# Designing a minibinder for a DUF3795 domain-containing protein

A tyrosine stands on a helix of the target, a DUF3795 domain-containing protein, in a greasy patch edged by polar and charged residues. A 64-residue minibinder is modelled against this surface. All structures and binding effects here are inferred by computation, not observed.

Target sequence: MSTLHAQDHTPDKRLAAVCGLFCPACTLYIATQEDPQRLKRLAERFQLSEEEMRCDGCRAEKRGPYCQTCKMIVCATEKGLDFCGECDEYPCEELKSFQAAAPHRKELWNAQARIKEVGYAQWFQEMYAEYTCPQCQTLNSAYDLVCRNCGQDPSCRYVSRHKPAIMQHLDKSNAMRTR

Starting binder: MSFEERFIELVKRYKKELEDRYKNPEDLYMAIFFKAVHDPDFKEFMKKKGGRAFRMEDIKDILN

Predicted structure:
């Protein structure tokens, strides 16, 4: 009896961010490609149209508003690099500041090291395992504490590994919002 | 008025428009940033600046 993996796990460099993020697990990419109600809620929250909120990936022309002017993309393009880890100045101060600012970025150094060791295509496949729900195989973001489809807790391995930091980040935002 | 001054005014205009809708400062800065990157005046400014990157931290720097 043969078991073949689904073609939806085919490596796509357009979804492998220059900084080491995995676009299929980005909440805005998920909203754009798989979760239209999330896209609607995000657009309403920030008073943009759904078209303005959409993201086709970090290397795509249509990038989400946060990534529209990303310094890492601009720098890598100017230097002709596929990934920041290829740069002679890696890890630069810009990337260090970016990595430290949010818990969904905690694995950037490991990502760059792994991409260098095994190539982006194998790293890409490994990231699917990191962000898929063990129960229903749905891809989740670092901020989906439970699976967005079936409610499995935790939603994925990334959340399991980094839950305290994610919770602290979310609690800080909620405390500021309520006060 | 210079392009730099016009850009600063654009950011301050969005702050005034949005500040009553967001109690969380980080949400306000993000909302200003999202509006700015889609504004035609901002796009024109960035073309003349030579395509240099722009971050949410730049919003914070302008407003603080």
């Amino acid at each position: 009896m043969s078991t073949l993996h689904a073609q939806d796990h085919t490596p796509d460099k357009r979804l492998a961010a220059v900084c080491g993020l995995f676009c299929p697990a980005c909440t805005l990419y998920i909203a754009t490609q798989e979760d239209p109600q999330r896209l609607k809620r995000l657009a309403e929250r920030f008073q943009l149209s759904e078209e303005e909120m959409r993201c086709d990936g970090c290397r795509a022309e249509k990038r989400g508003p946060y990534c529209q002017t990303c310094k890492m993309i601009v720098c890598a393009t100017e230097k002709g690099l596929d990934f920041c880890g290829e740069c002679d100045e890696y890890p630069c101060e810009e990337l260090k500041s970016f990595q430290a600012a949010a818990p969904h970025r905690k694995e950037l150094w490991n990502a760059q090291a792994r991409i260098k060791e095994v190539g982006y295509a194998q790293w890409f496949q490994e990231m699917y395992a990191e962000y898929t729900c063990p129960q229903c195989q749905t891809l989740n973001s670092a901020y989906d504490l439970v699976c967005r489809n079936c409610g499995q807790d935790p939603s994925c391995r990334y959340v399991s590994r980094h839950k305290p930091a994610i919770m602290q980040h979310l609690d800080k935002s909620n405390a500021m919002r309520t006060r | 008025m210079s392009f730099e001054e016009r850009f600063i005014e654009l950011v301050k205009r969005y702050k005034k428009e949005l500040e009553d809708r967001y109690k969380n400062p980080e949400d306000l800065y993000m909302a200003i940033f999202f509006k700015a990157v889609h504004d035609p005046d901002f796009k024109e400014f960035m073309k003349k600046k030579g395509g240099r990157a722009f971050r949410m931290e730049d919003i914070k720097d302008i407003l603080n």

Replacements are always in the binder, and each variant is built on and compared with the best design so far.

## The hydrophobic patch and the Q47 edge

What does F34V do in helix 2, where the ring lies against target F46, L48, M53, P65 and Y66? Computed binding goes down sharply, and no reliable complex emerges. Valine is probably too short to span the patch.

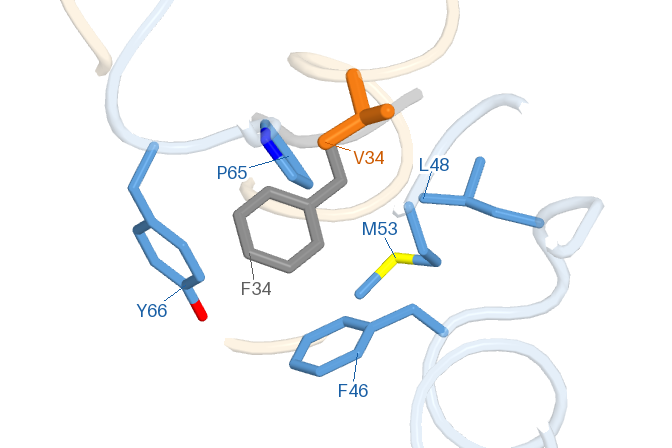
F34V beside target F46, L48, M53, P65 and Y66, with the old side chain gray, the new one orange and target residues blue. Dashes in these pictures mark polar contacts in a single prediction; the text follows the consensus of the predictions, so the two can differ.

How does R21Q+F33T+R55K fare, when R21 in helix 1 hydrogen-bonds to target Q47, F33 touches target Y66, and loop residue R55 pairs with target E94? Computed binding goes down. Q21 and K55 preserve those bonds, but T33 loses Y66, a plausible cost that is not isolated.

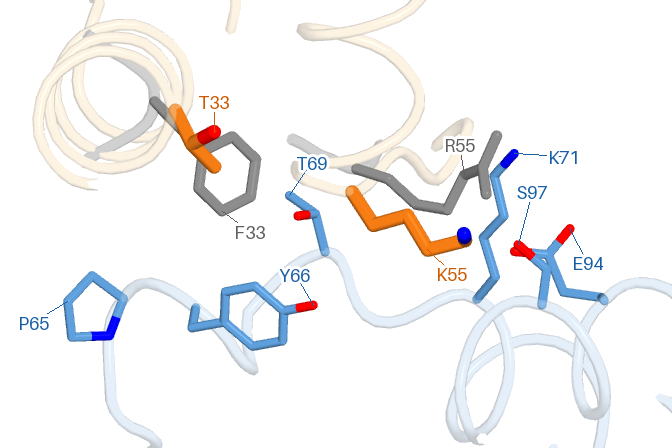
R55K and F33T near target Y66, K71 and E94.

What about R21S alone, shortening the arginine that rests on and bonds to target Q47? The calculation favors it, and it is carried forward. Serine keeps the hydrogen bond, and binder Y22 gains one to Q47. A small polar residue may leave this glutamine better placed.

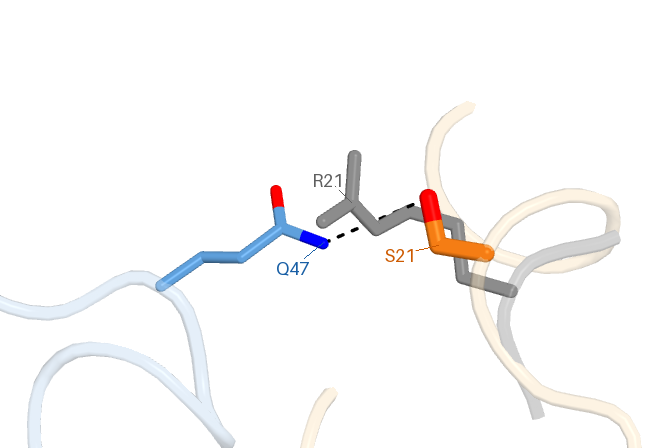
R21S beside target Q47.

Can helix 2 take M30W+K35A+V37Y, where M30 meets target F46 and Y66, K35 meets Q47 and L48, and V37 meets P65? The variant is computed to be strongly unfavorable, without a dependable binding mode. The larger rings may crowd the interface, while alanine cannot supply lysine's hydrogen bond to the Q47 backbone.

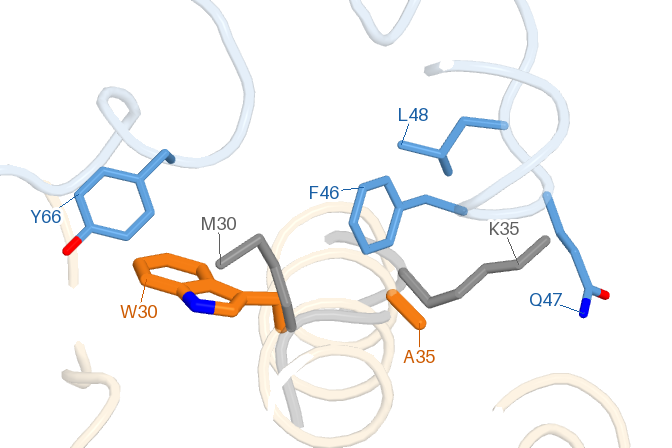
M30W and K35A, laid onto the earlier pose, near target F46, Q47, L48 and Y66.

What follows from S21K, at the serine bonded to target Q47? Computed binding goes down. Lysine only grazes Q47, and the bonds to it from both position 21 and Y22 disappear. A long, flexible chain seems less suited here than serine.

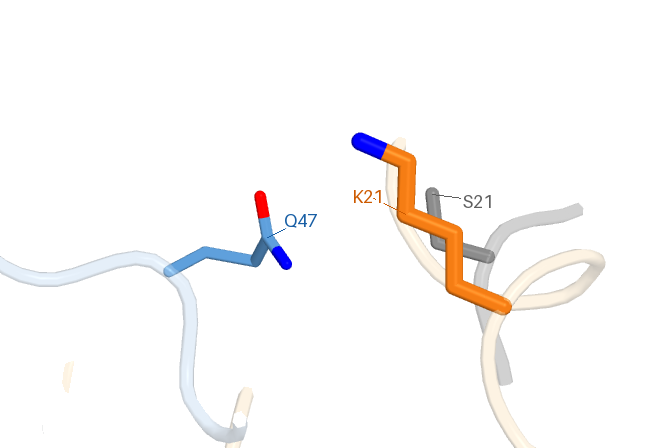
S21K beside target Q47.

## The rim and the target's T69 loop

How does D27E+K35V+G51R perform, given that D27 in helix 2 pairs with target R45, K35 bonds to Q47, and loop residue G51 skims V74? It is strongly disfavored by the calculation, which cannot place the binder reliably. Losing the lysine's bond or glycine's flexibility could each contribute.

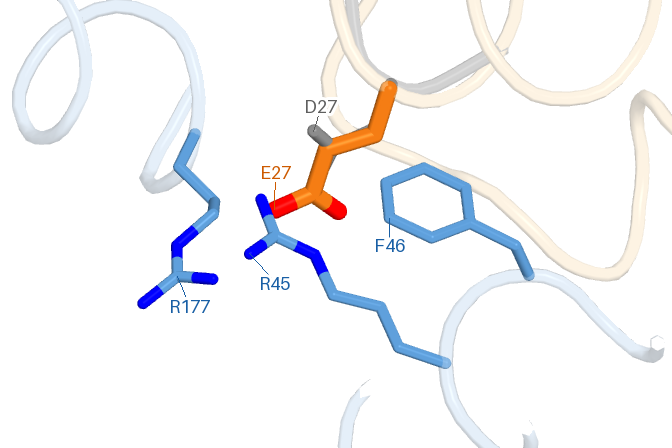
D27E, laid onto the earlier pose, near target R45, F46 and R177.

What happens with M46W+G50P+A53S, where M46 in helix 3 brushes target T69, and in the following loop G50 has no lasting contact and A53 touches K71? Computed binding goes up, and all three are kept. W46 covers target T69, C70 and K71, and P50 meets V74. S53 hydrogen-bonds to E94 and the backbone of T69 and K71. Added burial and polar pairing probably help, though the credit cannot be divided.

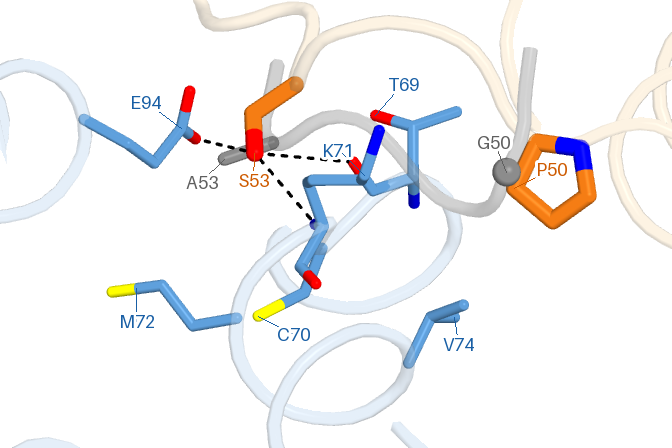
A53S and G50P, with the old binder laid onto the new pose, near target T69, K71, V74 and E94.

What of P25K+A31I+K43F, in helices 2 and 3, at residues that only graze target M176, F46 and Q68, respectively? Computed binding falls steeply, and the model finds no trustworthy arrangement. The light original contacts do not explain this, though extra bulk may not fit.

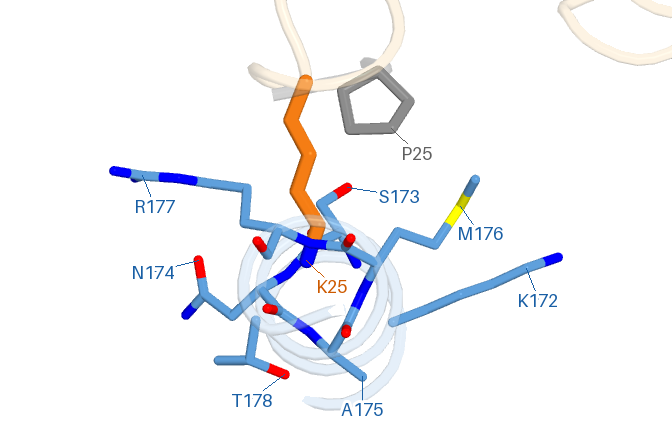
P25K, laid onto the earlier pose, near target S173, M176 and R177.

## The patch and the E94 helix

How does F34M+R55L+E57F compare? F34 fills the hydrophobic patch, R55 now engages target E94, S97 and F98, and E57 in helix 4 touches target A101. The result is computed to be very unfavorable, with no credible complex. Leucine cannot reproduce arginine's salt bridge and hydrogen bonds, but the other replacements could also matter.

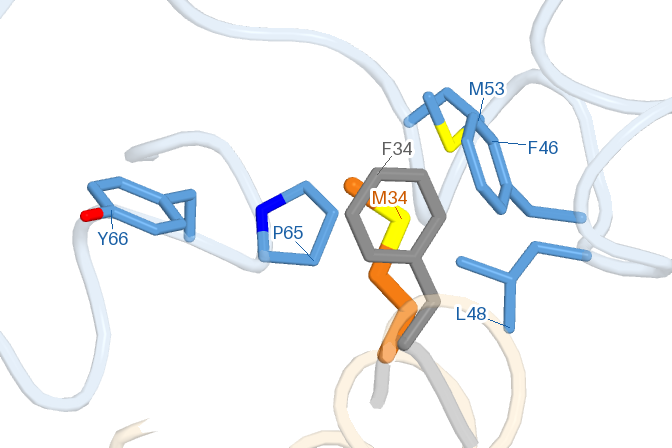
F34M beside target F46, L48, M53, P65 and Y66.

What does P25V+K35V+K43Q do, where P25 and K43 skim target M176 and Q68, and K35 holds Q47 and L48? The calculation strongly disfavors it. V25 still skims M176, Q43 has no stable partner, and V35 merely brushes target F46. Losing lysine's reach and backbone hydrogen bond is a likely cause.

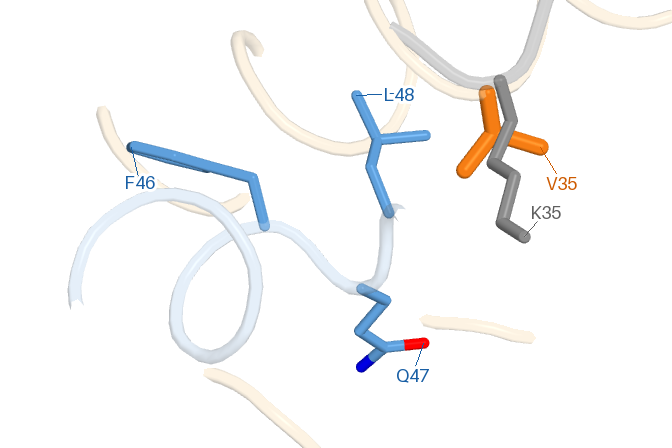
K35V near target F46, Q47 and L48.

Consider E26Q+K43Y+R55S: what happens when helix 2's contact with target M176, helix 3's brush with Q68 and the loop's bonds to E94 and S97 all change? Computed binding goes down. None of the new residues holds a contact, and new backbone bonds to target K71 apparently do not compensate. Serine lacks arginine's length and charge.

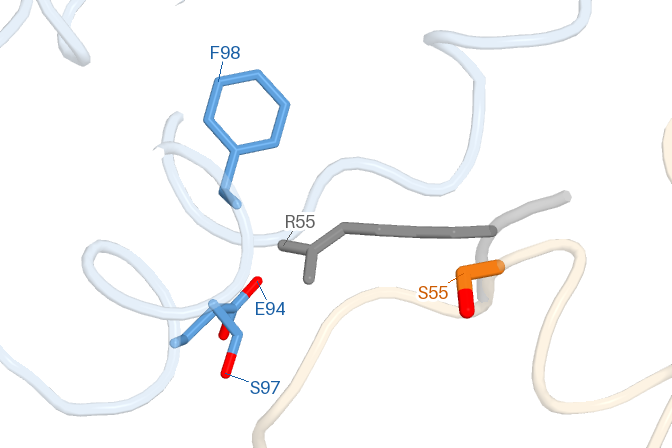
R55S near target E94, S97 and F98.

How do the loops respond to Y22F+R52Y+R55Y, when Y22 bonds to target Q47 and the R45 backbone, R52 skims T69 and K71, and R55 pairs with E94? Computed binding goes far down. F22 touches target F46 and Q47 but has no hydroxyl for bonding, Y52 grazes V74, and Y55 turns to K71. Ring contacts seem a poor exchange for the polar bonds.

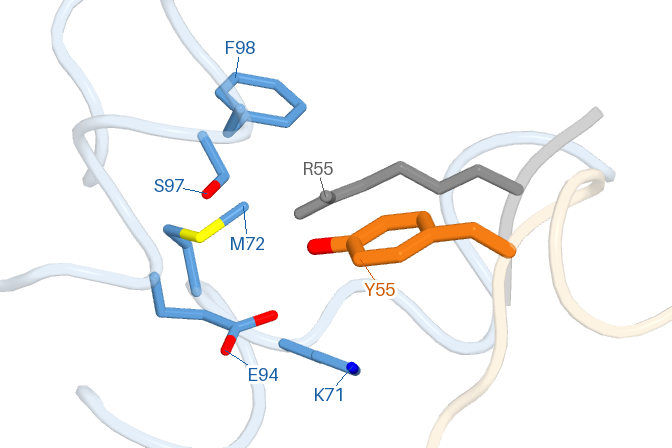
R55Y near target K71, E94, S97 and F98.

What comes of F34M+H38L+M56V, where F34 occupies the patch, H38 in helix 2 touches target P65 and bonds to the E52 backbone, and M56 in helix 4 grazes Y66? It is computed to be favorable and becomes the best design so far. M34 retains the patch contacts except Y66, L38 meets target L48, P65 and Q68, and V56 has no steady partner. Flexible methionine and greasy leucine may fit well together. The earlier F34M variant's drop therefore probably involved its accompanying replacements.

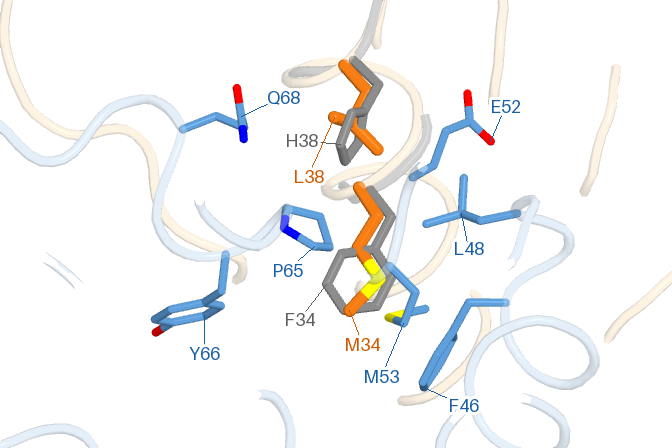
F34M and H38L near target F46, L48, E52, M53, P65 and Y66.

## Helix contacts and flanking loops

What is the effect of S21L+N24Q+W46T, with S21 bonded to target Q47, loop residue N24 against R177, and W46 over T69, C70 and V74? It is heavily disfavored by the calculation. L21 touches Q47 without bonding, Q24 only brushes target N174, and T46 loses contact. Binder P50 also leaves V74, suggesting that the large ring supports this corner.

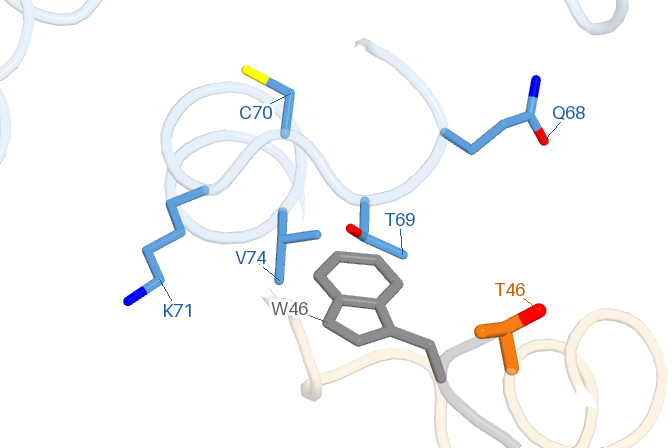
W46T near target T69, C70 and V74.

How does L18T+F33M+V37T fare, where L18 in helix 1 skims target Q47, F33 meets Y66, and V37 meets Q68 and T69? Computed binding drops a long way, leaving the binder's placement uncertain. Removing a ring and adding polar threonines may weaken both the nonpolar face and the helices.

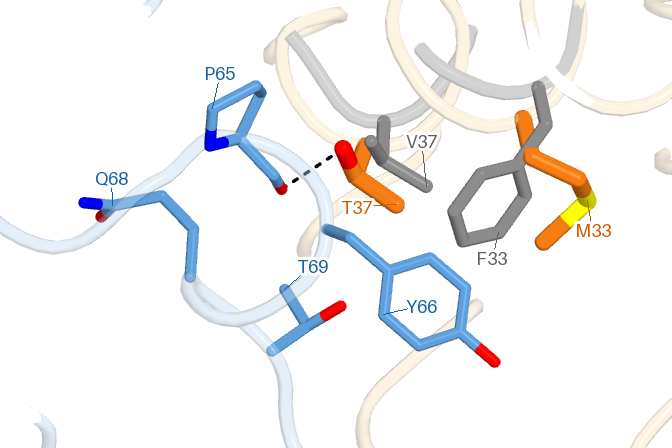
V37T and F33M near target P65, Y66, Q68 and T69.

What about D27W+F33Y+F42T, when D27 engages target R45 and F46, F33 meets Y66, and F42 in helix 3 grazes T69? The combination is computed to be highly unfavorable. Y33 and T42 keep similar contacts, while W27 shifts to target A175 and M176. The lost salt bridge is a suspect, as is weaker packing within the binder around position 42.

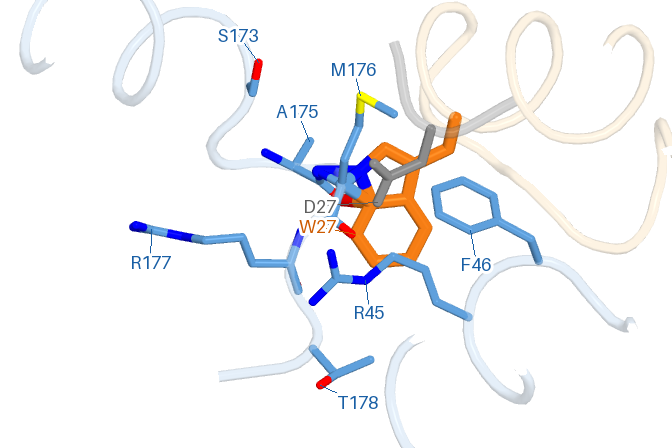
D27W near target R45, F46, A175 and M176.

What does L18A+D27E+F54L bring, where L18 skims target Q47, D27 pairs with R45, and loop residue F54 rests on and bonds to T69? Computed binding goes down. E27 keeps the salt bridge and L54 keeps the T69 contacts, but A18 loses touch. Binder N24 and K35 also lose packing contacts, so keeping the charge may not preserve the surrounding fit.

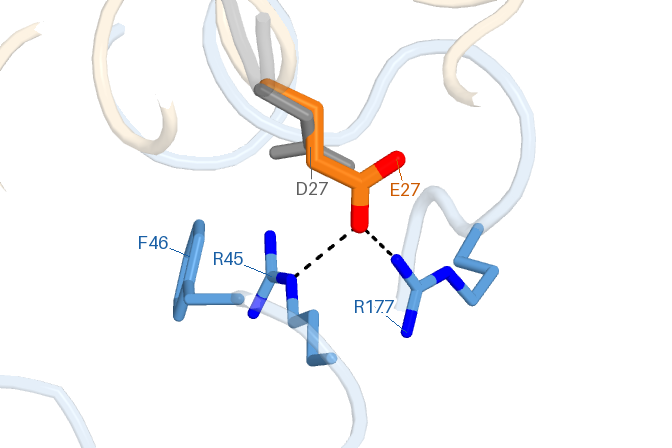
D27E near target R45, F46 and R177.

## What the target wants

The best design overall carries R21S+M46W+G50P+A53S+F34M+H38L+M56V. Its predicted binding is far better than the start's, and its interface is modelled with confidence.

Final binder: MSFEERFIELVKRYKKELEDSYKNPEDLYMAIFMKAVLDPDFKEFWKKKPGRSFRVEDIKDILN

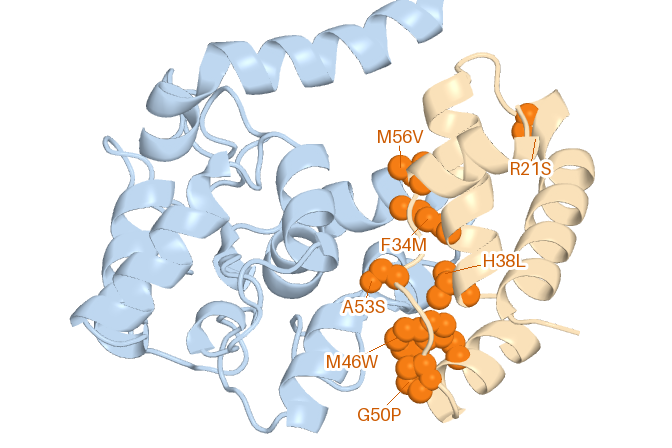
The final complex, target pale blue and binder pale orange, with side chains that differ from the start as orange spheres.

The predictions favor a nonpolar face on binder helix 2, with M30, F33, M34, V37 and L38 covering the target surface around F46, L48, P65 and Y66. Position 34 appears to need a long hydrophobic side chain. Nearby, the large W46 ring and P50 cover the target's T69 to V74 stretch.

Around that center, the favored binder residues are polar: small S21 and the long K35 for target Q47, the Y22 hydroxyl and acidic D27 for R45, S53 for the T69 loop, and R55 for E94 and S97.

The calculations argue against valine at 34 and lysine at 21. Less directly, since those replacements came in groups, they discourage shortening K35 or W46, replacing D27 or R55, and adding bulk at 30, 31 or 37.